Designing an antibody against a bacterial MalT-like TPR region domain-containing protein

The starting design is an antibody Fv that sits over a short target loop and the helices around it. Its target is a bacterial MalT-like TPR region domain-containing protein, possibly one domain of it. Nothing here has been assayed: all structures and effects on binding are a model's predictions.

Target sequence: MAYGTLLRGWAIAAQGEGAEGIAQVRQGVVAHQATGAELHVPYFLSLLAEAYGEVGQPEEGLTLLVEALDRVNKTEERNWEAELHRRKGELLLIQQGQKVREAEECFRKALDTARRQQAKSLELRAAMSLSRLWQQQGKQEEAHQLLAEIYGWFTEGFDTADLKEAKVLLEELA

Starting design: VH: EVQLVESGGGLVQPGGSLRLSCAASEFTFSKDFISWVRQAPGKGLEWVSVINPYGGTYYADSVKGRFTISRDNSKNTLYLQMNSLRAEDTGVYYCARELLNRFDYWGQGTLVTVSS VL: DIQMTQSPSSLSASVGDRVTITCQASQDIEDYLNWYQQKPGKAPKLLIFDADRLHTGVPSRFSASGSGTDFTFTISSLQPEDIATYYCHQGYSSFMTFGQGTRLEIK

The predicted pose of the binder on its target:
Amino acid sequence: MAYGTLLRGWAIAAQGEGAEGIAQVRQGVVAHQATGAELHVPYFLSLLAEAYGEVGQPEEGLTLLVEALDRVNKTEERNWEAELHRRKGELLLIQQGQKVREAEECFRKALDTARRQQAKSLELRAAMSLSRLWQQQGKQEEAHQLLAEIYGWFTEGFDTADLKEAKVLLEELA
Amino acid sequence: EVQLVESGGGLVQPGGSLRLSCAASEFTFSKDFISWVRQAPGKGLEWVSVINPYGGTYYADSVKGRFTISRDNSKNTLYLQMNSLRAEDTGVYYCARELLNRFDYWGQGTLVTVSS
Amino acid sequence: DIQMTQSPSSLSASVGDRVTITCQASQDIEDYLNWYQQKPGKAPKLLIFDADRLHTGVPSRFSASGSGTDFTFTISSLQPEDIATYYCHQGYSSFMTFGQGTRLEIK
Repeated sequence: MAYGTLLRGWAIAAQGEGAEGIAQVRQGVVAHQATGAELHVPYFLSLLAEAYGEVGQPEEGLTLLVEALDRVNKTEERNWEAELHRRKGELLLIQQGQKVREAEECFRKALDTARRQQAKSLELRAAMSLSRLWQQQGKQEEAHQLLAEIYGWFTEGFDTADLKEAKVLLEELA
Repeated sequence: EVQLVESGGGLVQPGGSLRLSCAASEFTFSKDFISWVRQAPGKGLEWVSVINPYGGTYYADSVKGRFTISRDNSKNTLYLQMNSLRAEDTGVYYCARELLNRFDYWGQGTLVTVSS
Repeated sequence: DIQMTQSPSSLSASVGDRVTITCQASQDIEDYLNWYQQKPGKAPKLLIFDADRLHTGVPSRFSASGSGTDFTFTISSLQPEDIATYYCHQGYSSFMTFGQGTRLEIK
């Protein structure tokens, strides 16, 4: 029940039904914690933070990501640490008064963390975030080189959203 | 070629209302921060308001509660609803695209005059 | 609010002169400092961003430097078309602010 509510809430937020989606993700997190389970809490906080970003409320999302990273450090459950850093960087770029250098640092941490863990999907996401930022900074050739190297690692899964987005971005960078 | 075109400026009495529009011709606002920046006659530039790609809005303290920024992505149009206008709101109002904390494209501006 | 103070407020110079304008922030803004040119009757135009990076299409006679609180803008050889008011602008905080402007005229 808790995972189903969480996944529905995230999907609702991604489709532009943000307030309902946030409420459902919160309900799912509460239900998950009520079972006494602490497993995956950082991941669920990341989903909620993403939902806040989707409704233009990055400050609330950043607060949740601080909590999520604190939990990662306390529990040593690091499977999603790369995505937490990546999402933090994305929310810093949605704020008015964008913290561009801090966001880039977050994306580099995400990339480095995913590489050490050999988490190829998370490495691709981190590379895309960094490449989009570099494109906006006029560093188009560096962005293309990074993303092309990582994209070229994949031999399957090209119908997935991440690999489709990566291909589009590579074409924009060429 | 990116173009931003403002409209809706004019003469209005103190306490009145006016709605400004900004239309884009070559790109969509859905991925961009878009701001209003104003300039009183003979004075410098003042940031007024911004809308982010996800609909979040921010306002200068001088206009908070009186002005509302919005957009219609289907029409590629940004709006500024200005209520309870004051003489100090007089000036040229520009819309501008914000890229990483800088304004890289500006419209031509539209004049708002608030006078008794 | 972060106050941006430009010097000088106005300046007259001859064609070919080196022109320098300074901008001081009331607090550390790292390198989130931009420079704009506004010609009479026209909208502002971005010249330099992130303290020292030249925007696309801007002539190489324009340059800038600085970080923290003290920033400098330079025209290496003034041209007649450079008559304008120049503004610095901090993009560091949620409430963006501009300097009061520097009006540049040709003698």

HC and LC mark the binder's heavy and light chains, each numbered sequentially rather than by an antibody scheme. The target loop runs from Q95 to K99. HC F33 and HC N101 lie against it, while LC Y92 and LC S94 hydrogen-bond to it. Around it, CDR-H2 reaches target E54 and E59, CDR-H3 reaches target Q136, and CDR-L1 meets target R101. Each variant is built on, and compared with, the incumbent, the best design so far.

1. The changes are HC F33T + HC Y54M + LC Y32M. HC F33 in CDR-H1 packs against target I94, Q95 and Q98, HC Y54 in CDR-H2 against target E54 and I94, and LC Y32 in CDR-L1 hydrogen-bonds to the backbone of target V100 and R101. This variant is predicted to bind far less tightly than the incumbent. No reliable pose emerges. Three aromatic rings disappear together, so none can be blamed alone.

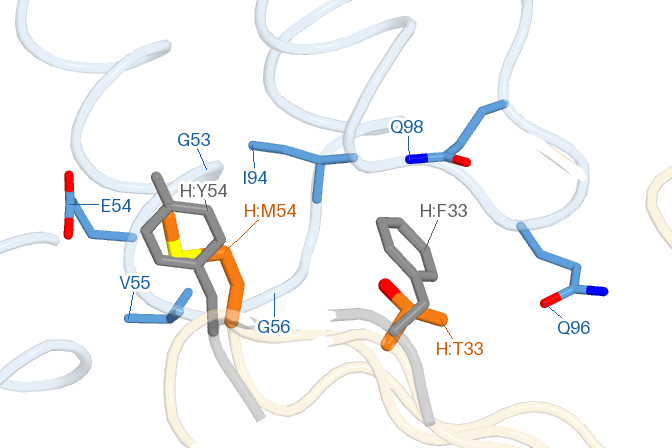
HC Y54M and HC F33T near target E54, I94 and Q98, with old side chains gray, new ones orange and target residues blue. The close-ups each come from a single predicted structure, whose polar contacts are dashed; only those that persist from model to model count as bonds in the text.

2. LC Y92D alters a CDR-L3 residue whose backbone hydrogen-bonds to target K99. Predicted affinity goes down. The aspartate only grazes target G97, LC D31 stops packing on target R101, and LC S94 loses its bond to target Q96. A backbone bond can still depend on its side chain: the ring probably helps hold this loop in place.

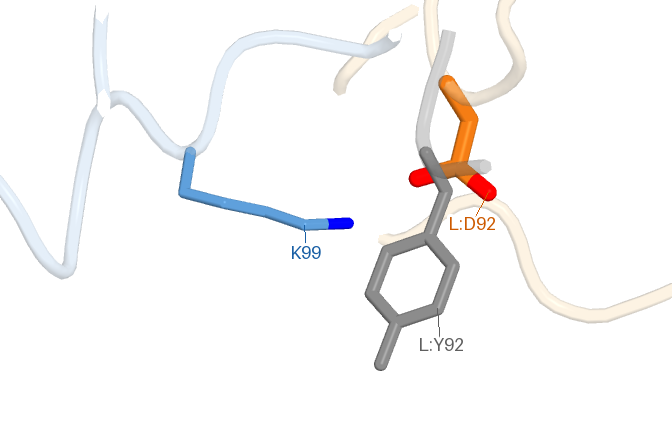
LC Y92D beside target K99.

3. HC L99Y replaces a CDR-H3 leucine that rests on target Q136. Modelled binding is greatly diminished. The variant cannot be placed with confidence, perhaps because a longer, rigid ring does not fit against this helix.

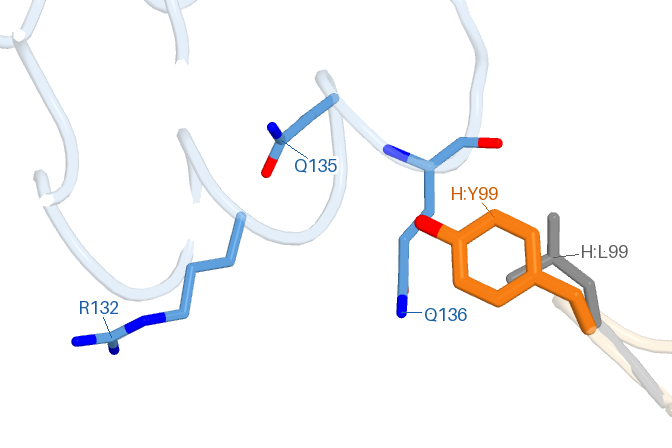
HC L99Y, overlaid on the incumbent's pose, with target R132, Q135 and Q136.

4. HC N101G changes a CDR-H3 asparagine that packs on target G97 and Q98 and hydrogen-bonds to Q98 through both backbone and side chain. The prediction suggests that this is strongly unfavorable to binding. The pose becomes uncertain. Glycine removes the amide and adds flexibility, and either could unsettle the grip on the target loop.

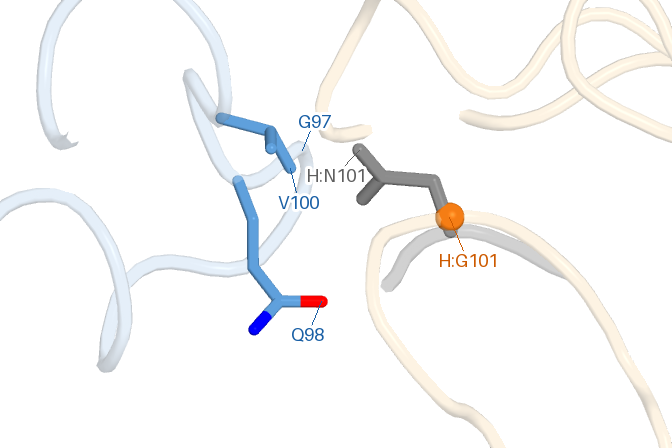
HC N101G, overlaid on the incumbent's pose, with target G97, Q98 and V100.

5. The changes are HC F33Y + HC Y58N + LC S94E. HC F33 covers target I94, Q95 and Q98. HC Y58 in CDR-H2 hydrogen-bonds to target E59 and leans on Q96, whose backbone bonds to LC S94 in CDR-L3. Computed affinity declines sharply. With no dependable pose and three contacts altered at once, the cause remains open.

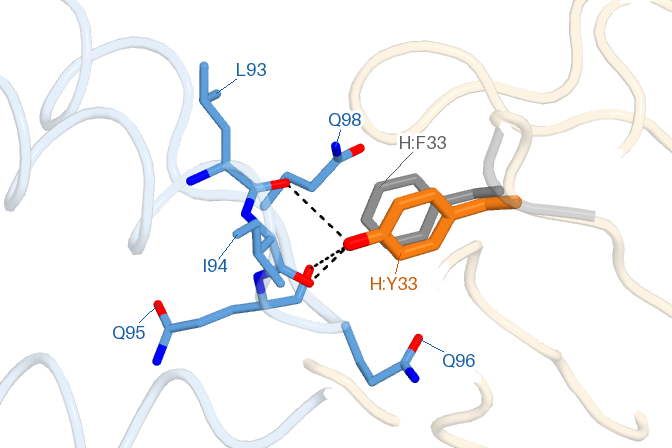
HC F33Y beside target I94, Q95 and Q98.

6. HC N101T returns to the asparagine that holds target G97 and Q98. The variant is expected to bind less tightly than the incumbent. Threonine merely brushes target G97, Q98 and V100, while HC F33 loses target Q95 and Q98 and HC V50 loses target Q96. New contacts, including an HC E98 hydrogen bond to target Q98 and an LC E30 salt bridge to target R101, do not compensate. Together with glycine, this suggests that asparagine's reach and amide matter.

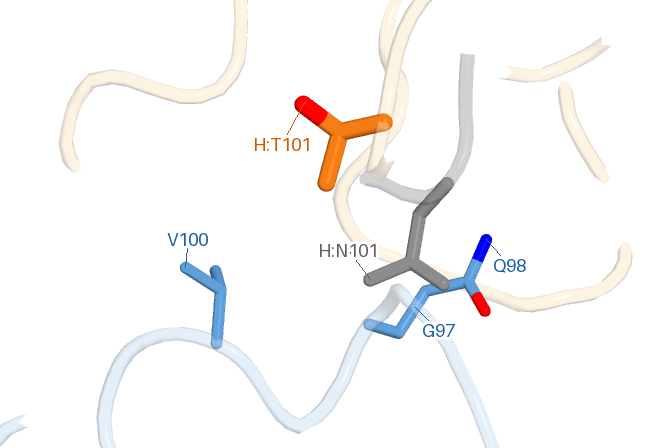
HC N101T with target G97, Q98 and V100.

7. HC F33M + HC N101Y + LC R53L alters both HC residues that pack on target Q98, plus a CDR-L2 arginine bonded to the backbone of target Q137. Predicted affinity goes far down, and no trustworthy pose is found. Losing the asparagine could contribute, given the earlier variants, but the changes are not separated.

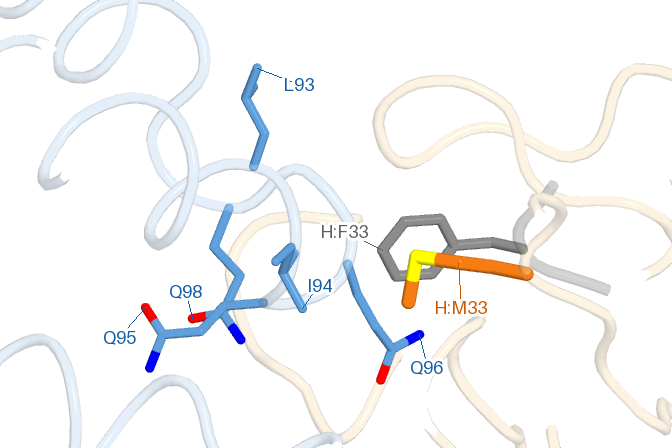
HC F33M beside target I94, Q95 and Q98.

8. HC F33Y, now alone, adds a hydroxyl to the ring lying on target I94, Q95 and Q98. Modelled binding is severely diminished, again without a settled pose. The likely lesson is that this spot has no room or bonding partner for a hydroxyl. This change could by itself account for variant 5.

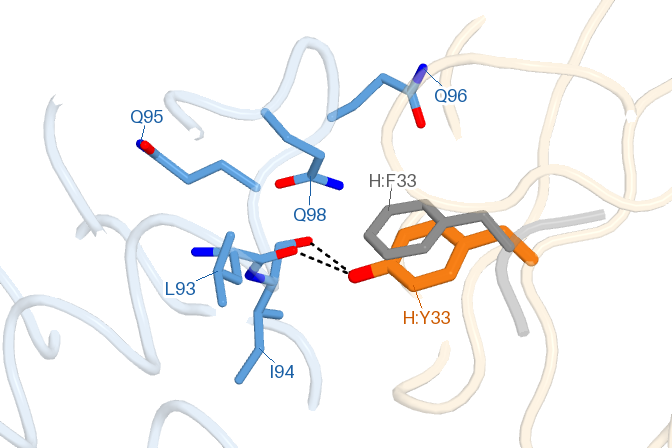
HC F33Y with target L93 through Q96 and Q98.

9. HC F33T + LC E30V + LC D31Y replaces that same ring and two CDR-L1 acids. LC E30 has no steady target contact, while LC D31 packs and forms a salt bridge with target R101. In the model, the combination appears very unfavorable to binding. No convincing pose remains. Lost packing and lost charge pairing are both plausible causes.

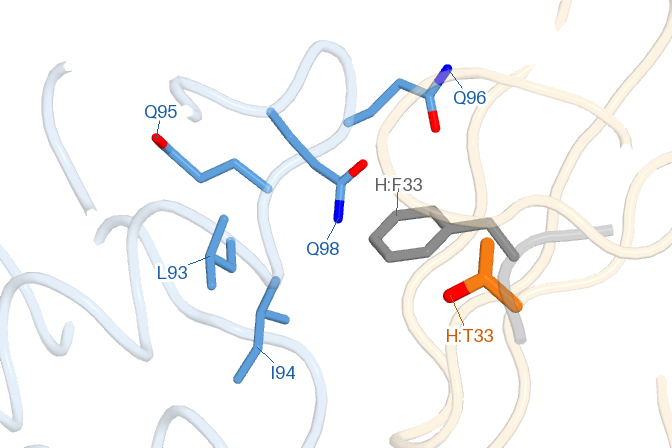
HC F33T beside target I94, Q95 and Q98.

10. LC S93Q lengthens a CDR-L3 serine that only skims target G97 and K99. Computed affinity declines. Glutamine makes equally faint contact, with target Q96 and G97, while LC Y32 gains packing on target V100 and LC S94 a backbone bond to target Q96. These contacts do not explain the decline.

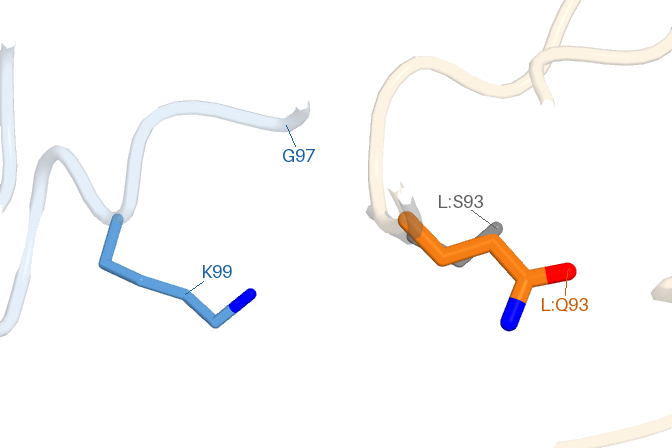
LC S93Q near target G97 and K99.

11. LC Y32R replaces the tyrosine bonded to the backbone of target V100 and R101. The variant is predicted to bind much less tightly than the incumbent, and its placement is unreliable. A long, positive side chain may be crowded or repelled near target K99 and R101.

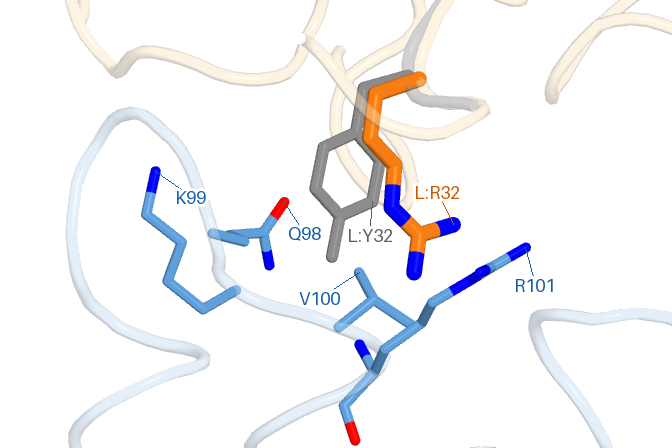
LC Y32R, overlaid on the incumbent's pose, with target Q98 through R101.

12. LC Y32A trims the same hydrogen-bonding tyrosine to a methyl group. Predicted affinity stays about the same, and the starting design remains the incumbent. Alanine makes no steady contact, and LC D31 loses its packing on target R101. The tyrosine's bonds therefore seem dispensable, and the arginine result probably reflects what is added more than what is removed.

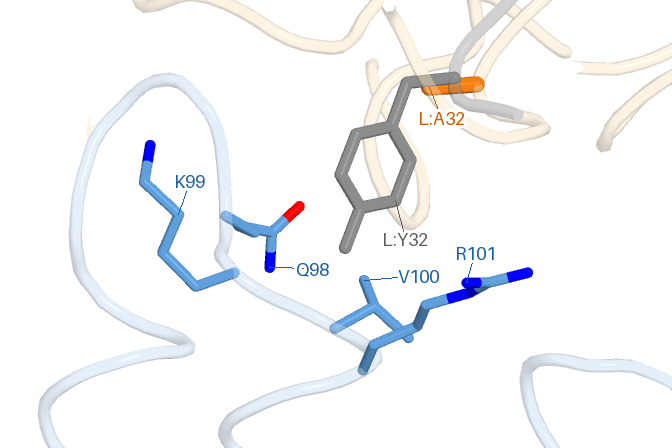
LC Y32A with target Q98 through R101.

13. The changes are HC F29I + LC S93D + LC S94K. HC F29 in CDR-H1 has no steady target contact, LC S93 skims target G97 and K99, and LC S94 bonds to the backbone of target Q96. Modelled binding is enhanced, and all three changes enter the new incumbent. HC I29 stays off the target, LC D93 grazes target G97, and LC K94 packs on target Q96, while LC R53 loses its bond to target Q137. Lysine's long chain may suit Q96, and aspartate may suit nearby target K99, but no change can be credited individually.

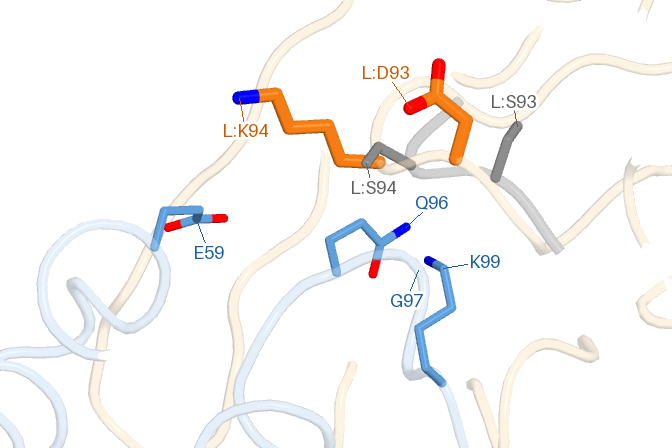
LC S94K and LC S93D near target E59, Q96, G97 and K99.

14. HC Y54K replaces the CDR-H2 ring that packs on target E54 and I94. The prediction indicates that this is favorable to binding, and the variant becomes the incumbent. Lysine keeps both packing contacts and adds a salt bridge to target E54. Its methylene chain apparently stands in for the ring, while its charged tip pairs with the acid.

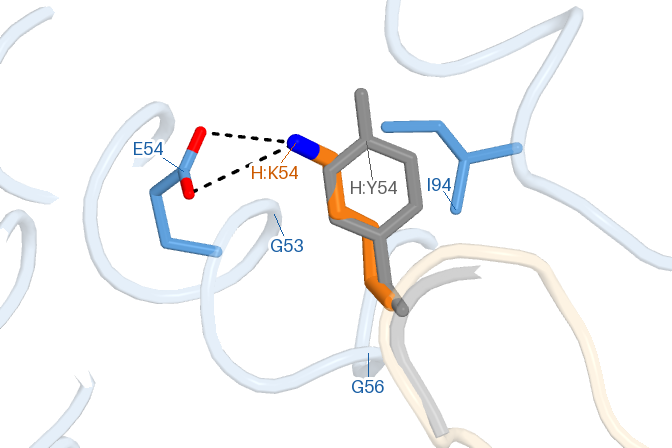
HC Y54K with target G53, E54, G56 and I94.

15. LC D93L replaces the aspartate that, in the incumbent, lightly touches target Q96, G97 and K99. Computed affinity declines, so the aspartate stays. Leucine touches the same residues just as lightly, and LC E30 gains a salt bridge to target R101. The contacts give no clear reason, though both leucine and glutamine hint that this position prefers a short polar side chain.

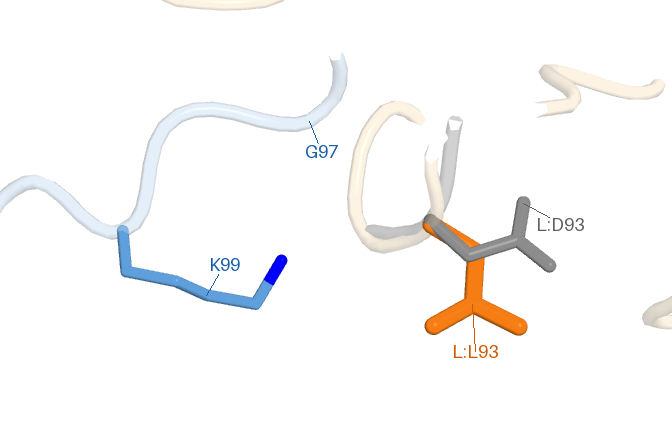
LC D93L near target G97 and K99.

The best design is variant 14, carrying HC F29I + HC Y54K + LC S93D + LC S94K. It has a confidently modelled interface and is predicted to bind far better than the starting design.

Final design: VH: EVQLVESGGGLVQPGGSLRLSCAASEFTISKDFISWVRQAPGKGLEWVSVINPKGGTYYADSVKGRFTISRDNSKNTLYLQMNSLRAEDTGVYYCARELLNRFDYWGQGTLVTVSS VL: DIQMTQSPSSLSASVGDRVTITCQASQDIEDYLNWYQQKPGKAPKLLIFDADRLHTGVPSRFSASGSGTDFTFTISSLQPEDIATYYCHQGYDKFMTFGQGTRLEIK

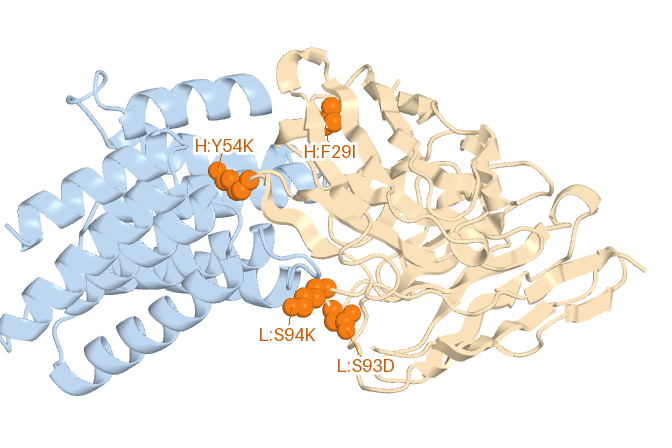
The final complex, with the target pale blue, the binder pale orange and the changed side chains as orange spheres.

The predictions favor a close fit around the target's Q95 to K99 loop: phenylalanine at HC 33 against target I94, Q95 and Q98, asparagine at HC 101 bonding to the target Q98 backbone, and tyrosine at LC 92 beside target K99. At the edge, they favor lysine at HC 54, which combines packing with a charge opposite to target E54. The best design also retains HC Y58 at target E59, HC L100 at target V100, Q136 and Q137, and LC D31 at target R101, though none is tested alone. LC K94 and HC I29 have support only as part of a group.

The predictions argue against tyrosine at HC 33 or HC 99, glycine or threonine at HC 101, aspartate at LC 92, and glutamine or leucine at LC 93, where a short polar residue seems preferable. LC 32 tolerates alanine, but arginine there, facing a positive patch of the target, is best avoided.